The target is a Nif11 domain-containing protein from Synechococcaceae.

Target sequence: MSLKFILKDDPLLQKEVKQCQNPAAICEMARKLGIKLTQADLLRIEAQTTLCLTDEELERWFETPYHERFLISLEVKQLNLAAR

Starting minibinder: QNNILSSLELAELASKKAFKRWKSQGPPILYLDEVENYLNETRKEIRGEKIDELTAKFKKKKKKFEKSGSIADFRELIKIAIDLIDEILALLQ

The two are predicted to dock like this:
Amino acid sequence: MSLKFILKDDPLLQKEVKQCQNPAAICEMARKLGIKLTQADLLRIEAQTTLCLTDEELERWFETPYHERFLISLEVKQLNLAAR
Amino acid sequence: QNNILSSLELAELASKKAFKRWKSQGPPILYLDEVENYLNETRKEIRGEKIDELTAKFKKKKKKFEKSGSIADFRELIKIAIDLIDEILALLQ
Repeated sequence: MSLKFILKDDPLLQKEVKQCQNPAAICEMARKLGIKLTQADLLRIEAQTTLCLTDEELERWFETPYHERFLISLEVKQLNLAAR
Repeated sequence: QNNILSSLELAELASKKAFKRWKSQGPPILYLDEVENYLNETRKEIRGEKIDELTAKFKKKKKKFEKSGSIADFRELIKIAIDLIDEILALLQ
């Protein structure tokens, strides 16, 4: 949540995210921002996202670059939180 | 809003590439390897009968998915991974 909010307001950070090719890179970026974010958190949000996909979407999911999968997973998590 | 992209991003990917069916050595296995690697590293410090049971179940199901490549096997494996991650996170609180 907090990282998504910061990303919306920071174009340079958005550019940095596009260069992250794995969860470890995202965790390092979060660490520099003082945001507590673990690899477990990232693996969990991606895992939850894949359970929401149709068969066709899932078959294409892992052809998507990691940074895009990360951003989609953040959006899916945010939509689920807003629905509560 | 910029972040209504989830459906658009998935639709865009579906339209841009010929997509090969799931294969044991393709991109899904890379993600599963990351999950397994995280679990192996965490197990060095966190032990428990429930975690041991789920880890064995994950590894067995991963081997099955590697042979079948089926979406159903992948989803079952992901549910096991979530249970494992949640159990680990609960113990780290």

All structures and binding effects here are predicted rather than measured, and may be mistaken.

## Trial 1: Ile4→Val

The binder mutation Ile4→Val is predicted to be neutral. Neither side chain makes a lasting contact with the target from this N-terminal loop, which probably explains why losing one carbon matters little. The starting sequence remains the working design.

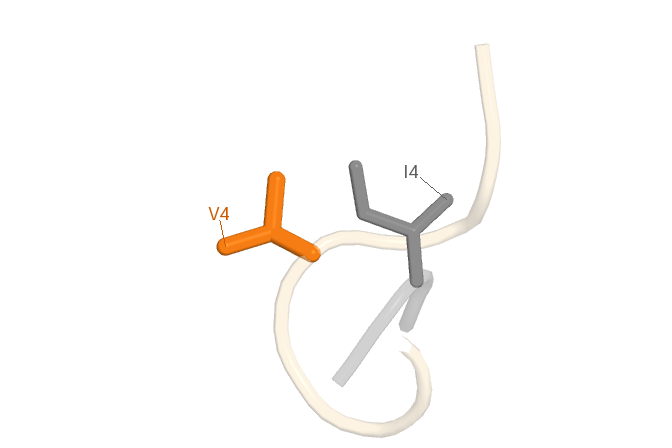
Ile4→Val, with the old side chain gray and the new one orange; target residues, blue in close-ups, are too distant to appear here. These views use one predicted model apiece and draw its polar contacts as dashes; the text goes by what most predictions agree on, which may be fewer bonds.

## Trial 2: Tyr31→His

Tyr31→His, in the binder's second helix, is predicted to impair binding severely and is dropped. Tyrosine hydrogen-bonds to the backbone of target Leu43 and Ala47 and lies against Leu43, Glu46 and Phe62. Histidine only grazes target Glu46 and Arg69, and the binder shifts, losing contacts from its Trp22, Pro27 and Val35. The shorter side chain probably cannot reach the backbone as tyrosine does.

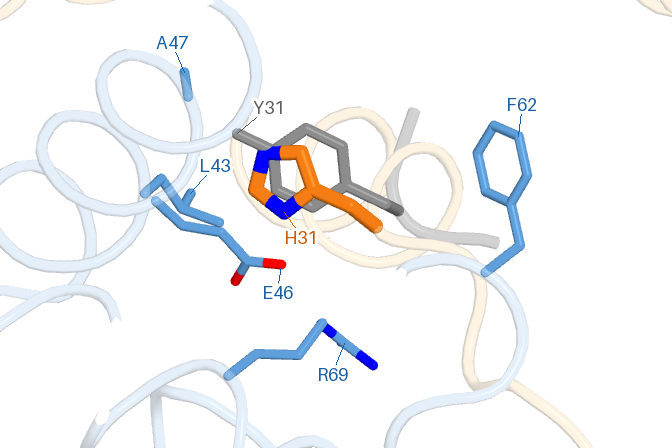
Tyr31→His beside target Leu43, Glu46, Ala47, Phe62 and Arg69.

## Trial 3: Phe74→Leu

In the binder's fourth helix, Phe74→Leu is predicted to be highly deleterious. Phenylalanine rests against target Leu58 and Phe62, whereas the leucine variant cannot be placed reliably on the target. Hydrophobicity alone appears insufficient, and this patch may need the broad face of a ring. Phe74 stays.

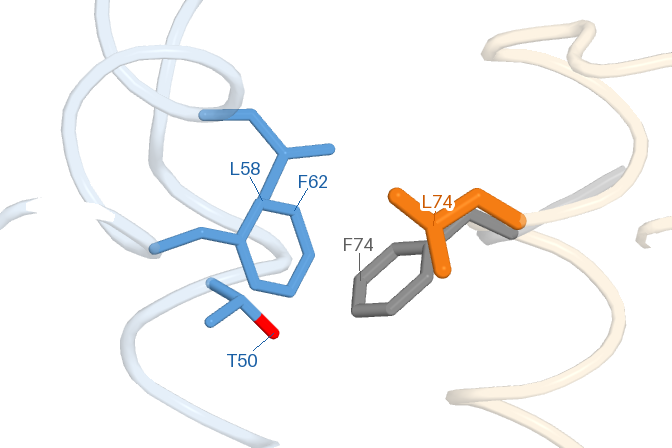
Phe74→Leu with target Thr50, Leu58 and Phe62.

## Trial 4: Arg75→Thr + Asp86→Glu

Together, Arg75→Thr + Asp86→Glu are predicted to be very damaging and are discarded. Both original fourth-helix residues form salt bridges, Arg75 with target Asp55 and Asp86 with target Arg44. The binder's arginine also lies along target Leu51 and Leu58 and hydrogen-bonds to the Leu53 backbone. The variant has no dependable bound arrangement. Threonine lacks arginine's reach and charge, and glutamate moves the acid outward, but their effects cannot be separated.

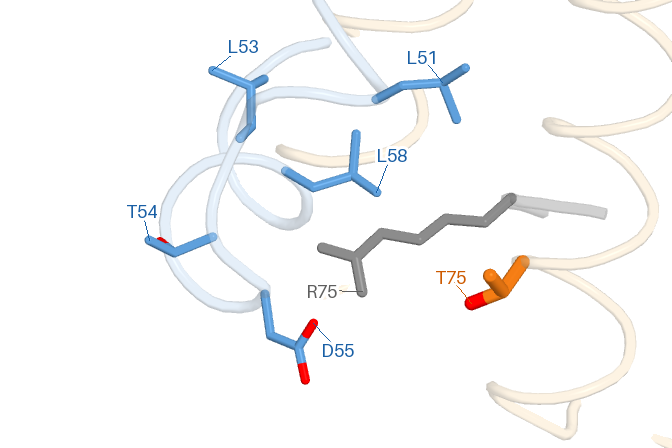
Arg75→Thr, overlaid on the earlier pose, near target Leu51, Leu53, Asp55 and Leu58.

## Trial 5: Arg21→Trp

Arg21→Trp is predicted to be tolerated, without a gain. This binder loop position has no persistent partner as arginine, while tryptophan reaches target Leu58 and Glu59. Neighbouring binder Trp22 loses its own contact with Leu58, so one ring may simply replace another. The working design is unchanged.

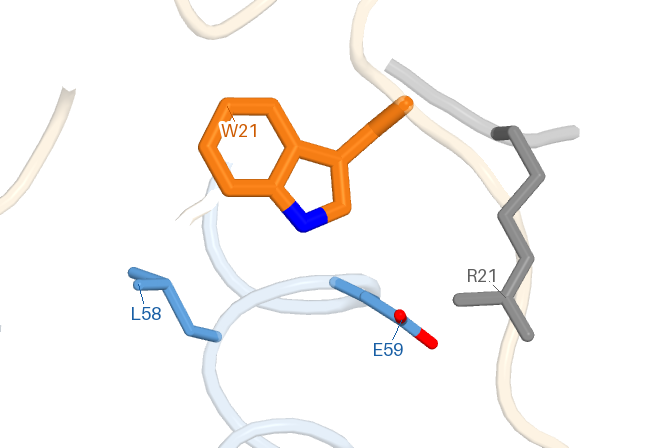
Arg21→Trp next to target Leu58 and Glu59.

## Trial 6: Arg21→Val + Tyr31→Trp

The pair Arg21→Val + Tyr31→Trp is predicted to impair binding greatly and is not kept. Binder position 21 has no stable contact either way. Trp31 meets target Glu46, Ala47 and Phe62, but trades tyrosine's backbone hydrogen bonds for one to Glu46, while binder Arg75 leaves target Leu51. The bulkier ring is the likelier cause, though it is not tested alone.

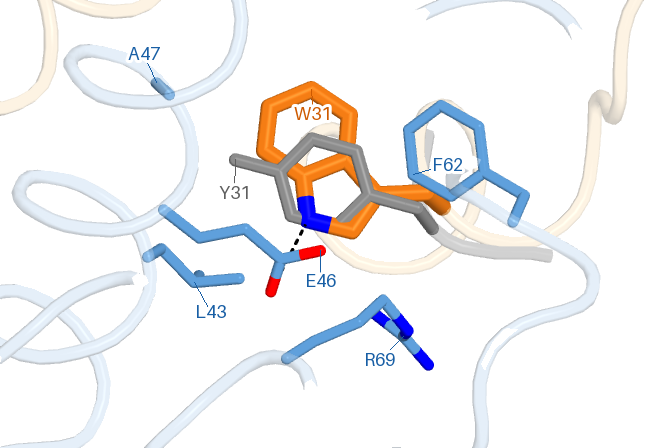
Tyr31→Trp among target Leu43, Glu46, Ala47 and Phe62.

## Trial 7: Phe74→Ser

Phe74→Ser is predicted to be strongly deleterious and is set aside. Small, polar serine offers little to replace the ring against target Leu58 and Phe62, and no reliable pose emerges. As with leucine, the result suggests that this patch needs a large aromatic partner.

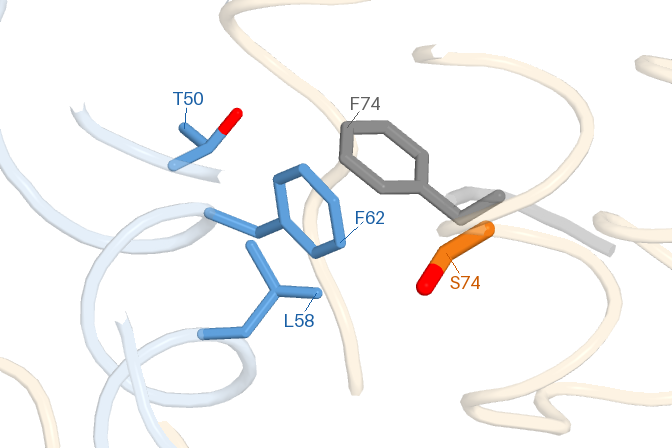
Phe74→Ser with target Thr50, Leu58 and Phe62.

## Trial 8: Thr55→Ala

Thr55→Ala, in the binder's third helix, is predicted to improve binding and enters the working design. Neither residue has a steady contact with the target. Elsewhere, binder Tyr31 and Val35 lose their contacts with target Leu43, including the tyrosine's hydrogen bond, so the interface does not explain the gain. Alanine favors helices more than branched threonine does and may steady the fold.

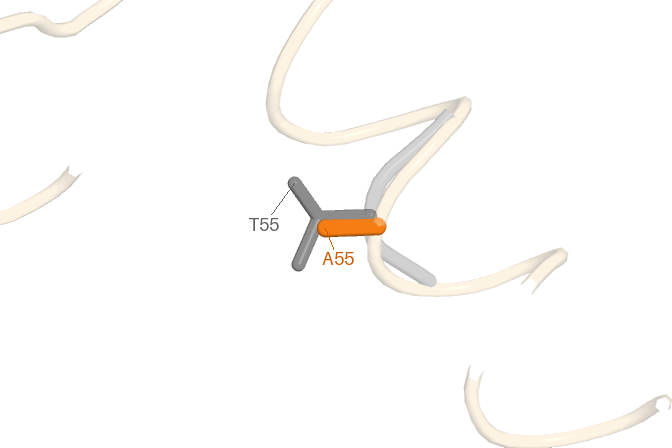
Thr55→Ala, with no target residue near enough to draw.

## Trial 9: Ile71→Asn

Ile71→Asn is predicted to be severely damaging. From the binder's fourth helix, isoleucine leans on target Asp55 and Glu59. Asparagine touches target Asp55 and Leu58 and hydrogen-bonds to Glu59, but the pose moves, parting binder Trp22 from target Leu58 and binder Pro27 from target Phe62. The new bond apparently fails to repay the lost nonpolar packing, and Ile71 stays.

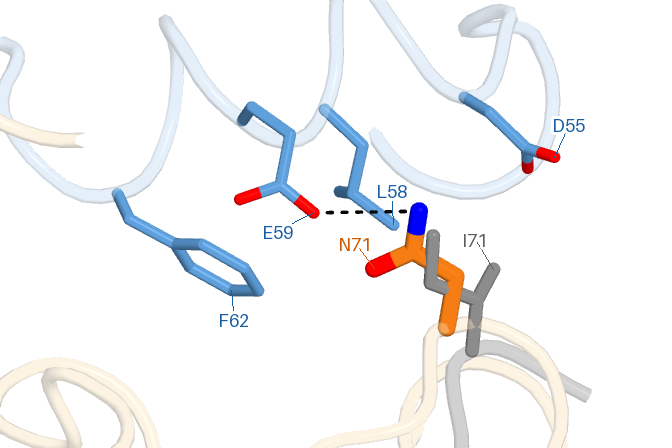
Ile71→Asn beside target Asp55, Leu58, Glu59 and Phe62.

## Trial 10: Pro27→Ala + Ile71→Asn

Pro27→Ala + Ile71→Asn is predicted to impair binding and is not adopted. Alanine keeps the loop proline's contact with target Phe62, and Asn71 hydrogen-bonds to target Asp55 and Glu59. In the shifted pose, binder Tyr31 regains its bond to the target's Leu43 backbone, and binder Phe74 reaches target Thr50. The penalty is milder than with Asn71 alone, so Ala27 may help the binder accommodate it.

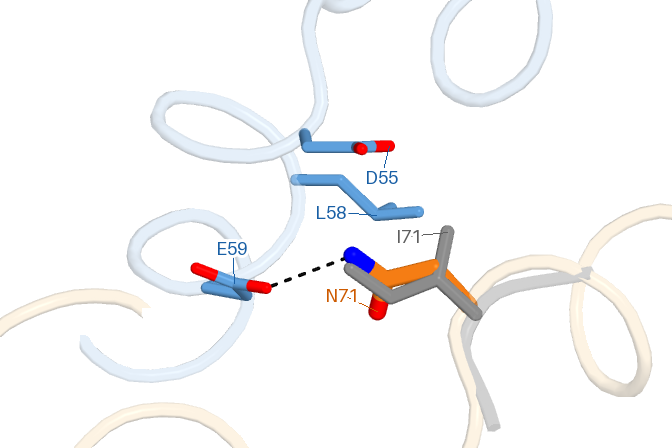
Ile71→Asn in the double mutant, with target Asp55, Leu58 and Glu59.

## Trial 11: Ile85→Leu

Ile85→Leu is predicted to be beneficial and is carried forward. Both isomers sit against target Ala40, Leu43 and Arg44 from the fourth helix, but the pose adjusts. Binder Tyr31 gains hydrogen bonds to the backbone of target Leu43 and Ala47, and binder Glu34 meets that same leucine. Moving the side-chain branch outward may let the neighbouring helix settle more favorably.

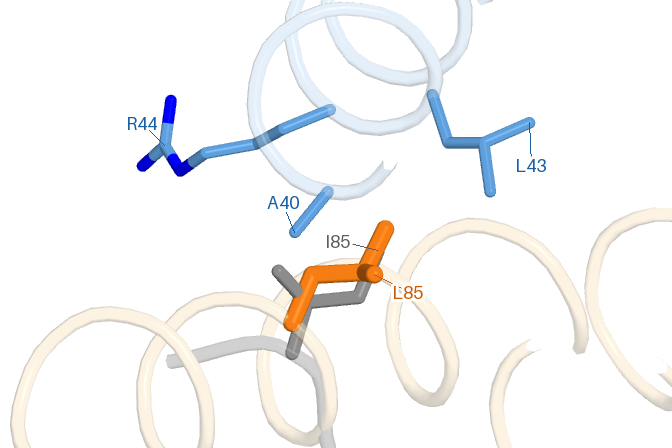
Ile85→Leu against target Ala40, Leu43 and Arg44.

## Trial 12: Pro27→Trp + Ile78→Met

The combination Pro27→Trp + Ile78→Met is predicted to be neutral, leaving the working design as it is. Methionine preserves the fourth helix's contacts with target Ala47 and Leu51, while tryptophan gives up proline's contact with target Phe62. Binder Arg21 gains a salt bridge to target Glu63, and binder Tyr31 and Phe74 reach target Leu43 and Thr50, respectively. These gains and losses may cancel.

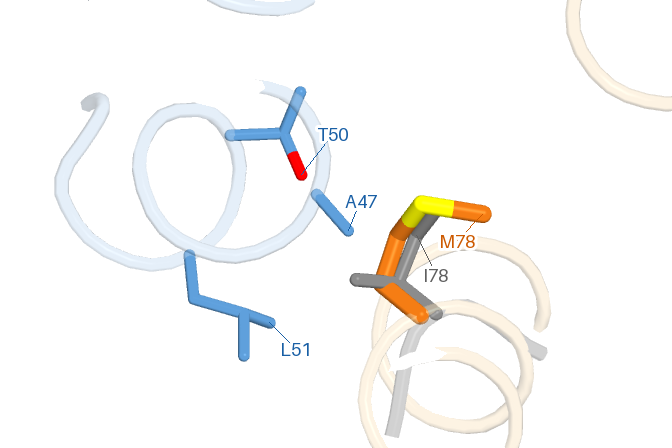
Ile78→Met near target Ala47, Thr50 and Leu51.

## Trial 13: Phe74→Val + Leu89→Phe

Phe74→Val + Leu89→Phe, both in the fourth helix, are predicted to be highly damaging and are rejected. Valine retains target Phe62 but loses Leu58. Phe89 abandons leucine's contact with target Ala40 and only brushes Arg44. As the binder moves, its Ile78 reaches target Leu58 and Phe62, but its Tyr31 loses the bond to target Ala47. Either mutation could be responsible.

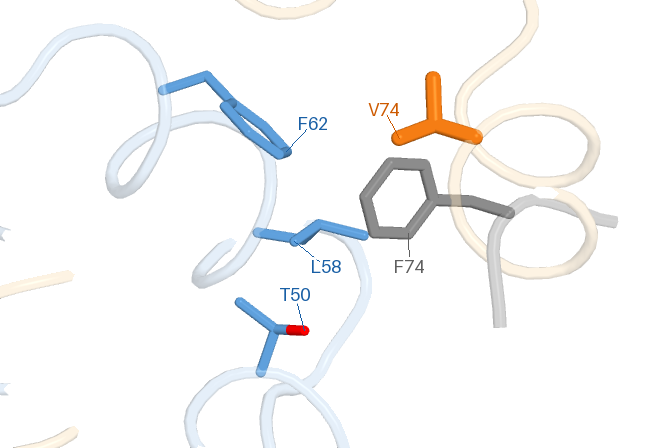
Phe74→Val with target Thr50, Leu58 and Phe62.

## Trial 14: Leu89→Phe

On its own, Leu89→Phe is predicted to impair binding sharply, so Leu89 stays. Packing against target Ala40 again gives way to a glancing contact with Arg44. Binder Glu34, Arg75 and Asp86 lose packing against target Leu43, Leu51 and Arg44, respectively. The ring seems to fit poorly enough to displace the binder, and the previous result therefore says little about Val74.

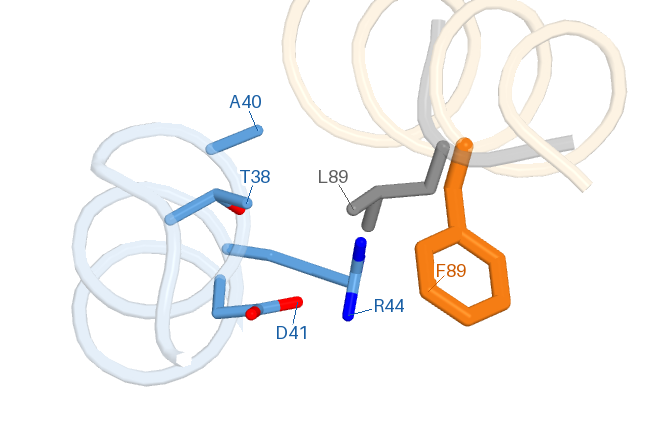
Leu89→Phe near target Thr38, Ala40, Asp41 and Arg44.

## Trial 15: Lys23→Ala

Lys23→Ala is predicted to be tolerated but is not taken up. The loop lysine only skims target Glu63, and alanine has no regular partner, suggesting that this charge contributes little. The pose shifts and binder Tyr31 loses its bond to target Ala47 without an evident cost.

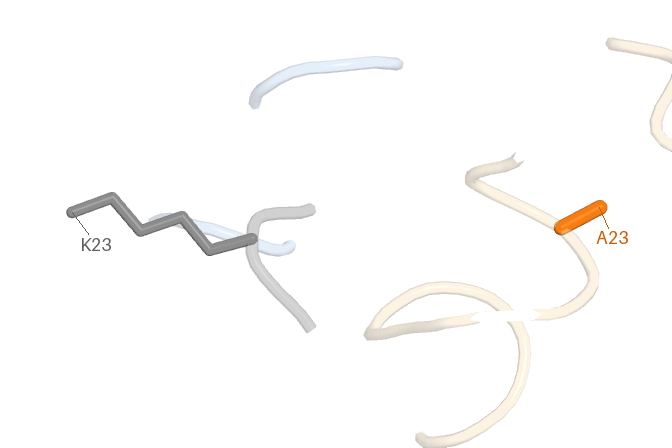
Lys23→Ala, with the old binder overlaid on the new pose and no target residue in range.

## Trial 16: Lys20→Val

In the same binder loop, Lys20→Val is predicted to be neutral. Lysine has no lasting contact, and valine just grazes target Glu59 and Glu63. A shift brings binder Leu10 against target Leu53 and binder Leu13 against target Ile72, apparently adding little. The working design keeps Lys20.

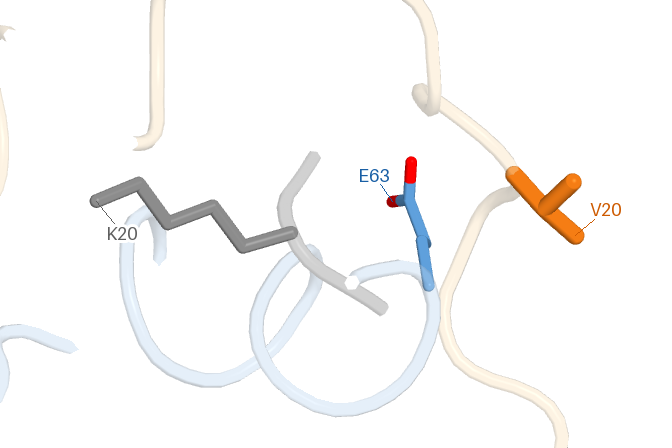
Lys20→Val near target Glu63, with the old binder overlaid on the new pose.

## Trial 17: Val35→Ile + Ile71→Val

Val35→Ile + Ile71→Val is predicted to leave binding about the same, and neither is retained. The pose shifts, and the second-helix contact from position 35 to target Leu43 becomes faint. Ile71 lies against target Asp55, Leu58 and Glu59, whereas valine scarcely reaches the first two. These positions seem to allow some slack when both stay nonpolar.

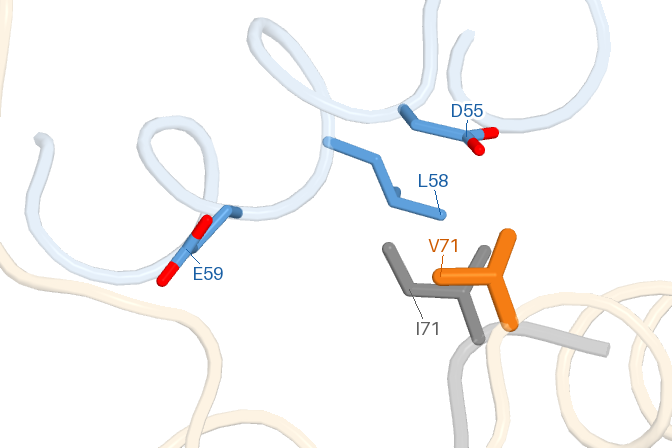
Ile71→Val beside target Asp55, Leu58 and Glu59.

## Trial 18: Leu85→Asn

Leu85→Asn is predicted to be strongly deleterious. Leucine covers target Ala40, Leu43 and Arg44, while asparagine loses Leu43 and hardly meets the others. The binder shifts, and its Glu34, Ile82 and Asp86 lose packing against target Pro23, Gln48 and Arg44, respectively. A polar amide is probably a poor match for this largely nonpolar patch, and Leu85 remains.

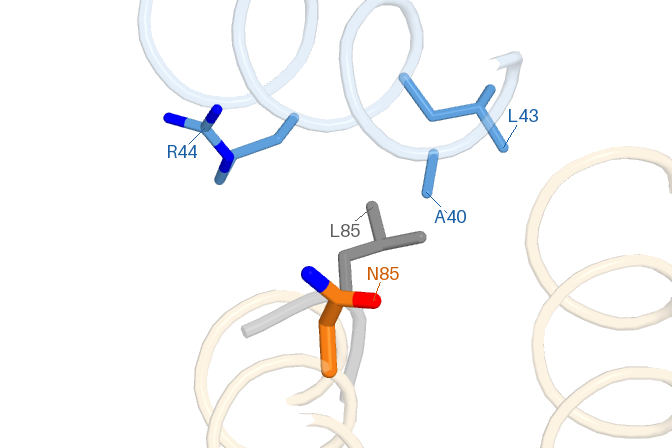
Leu85→Asn with target Ala40, Leu43 and Arg44.

## Trial 19: Pro27→Ala + Leu30→Arg

Pro27→Ala + Leu30→Arg is predicted to be advantageous, and both join the working design. Alanine touches target Phe62 more lightly than proline, and second-helix position 30 has no steady contact before or after. Binder Glu34 and Ile71 also lose target Leu43 and Glu59, respectively, so contacts do not account for the gain. A freer loop or a more polar surface might help, but neither mutation can be credited alone.

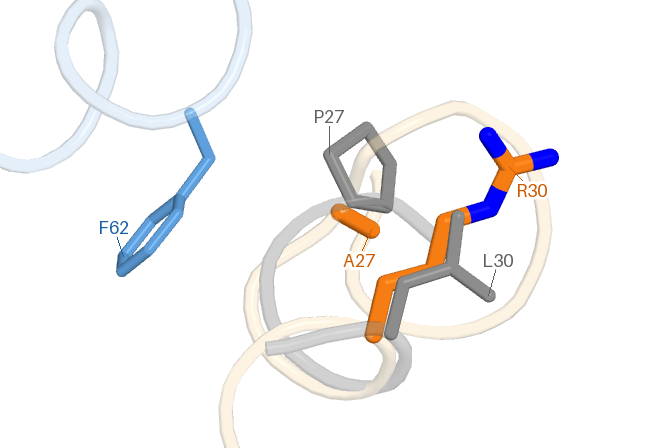
Pro27→Ala + Leu30→Arg with target Phe62.

## The resulting design

The best design carries Pro27→Ala + Leu30→Arg + Thr55→Ala + Ile85→Leu, a combination predicted to improve binding greatly over the start.

Final sequence: QNNILSSLELAELASKKAFKRWKSQGAPIRYLDEVENYLNETRKEIRGEKIDELAAKFKKKKKKFEKSGSIADFRELIKIAIDLLDEILALLQ

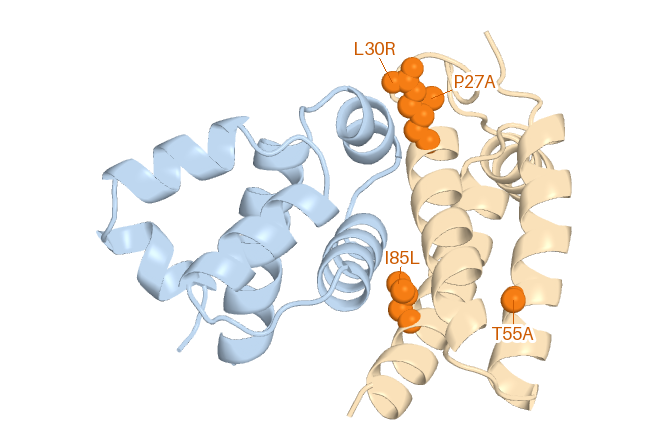
The final complex, with the target pale blue, the binder pale orange and the side chains that differ from the start as orange spheres.

## What the predictions favor

The modelled interface rests mainly on the binder's second and fourth helices. The predictions favor tyrosine at binder position 31, hydrogen-bonding to the backbone of target Leu43 and Ala47, and phenylalanine at 74, covering target Leu58 and Phe62. They prefer leucine at binder positions 85 and 89, around target Ala40, and a branched nonpolar residue at 71.

Binder Ile78 and Ile82 cover target Ala47 and Leu51, flanked by salt bridges from binder Arg75 to target Asp55 and binder Asp86 to target Arg44. Both charged binder residues look worth keeping, although they are only tested together. The binder loop at 20, 21 and 23 is permissive, and positions with little target contact can still yield predicted gains.

The predictions argue against replacing the rings at binder positions 31 and 74, putting phenylalanine at 89, or placing asparagine at 71 or 85, even where it offers a new hydrogen bond.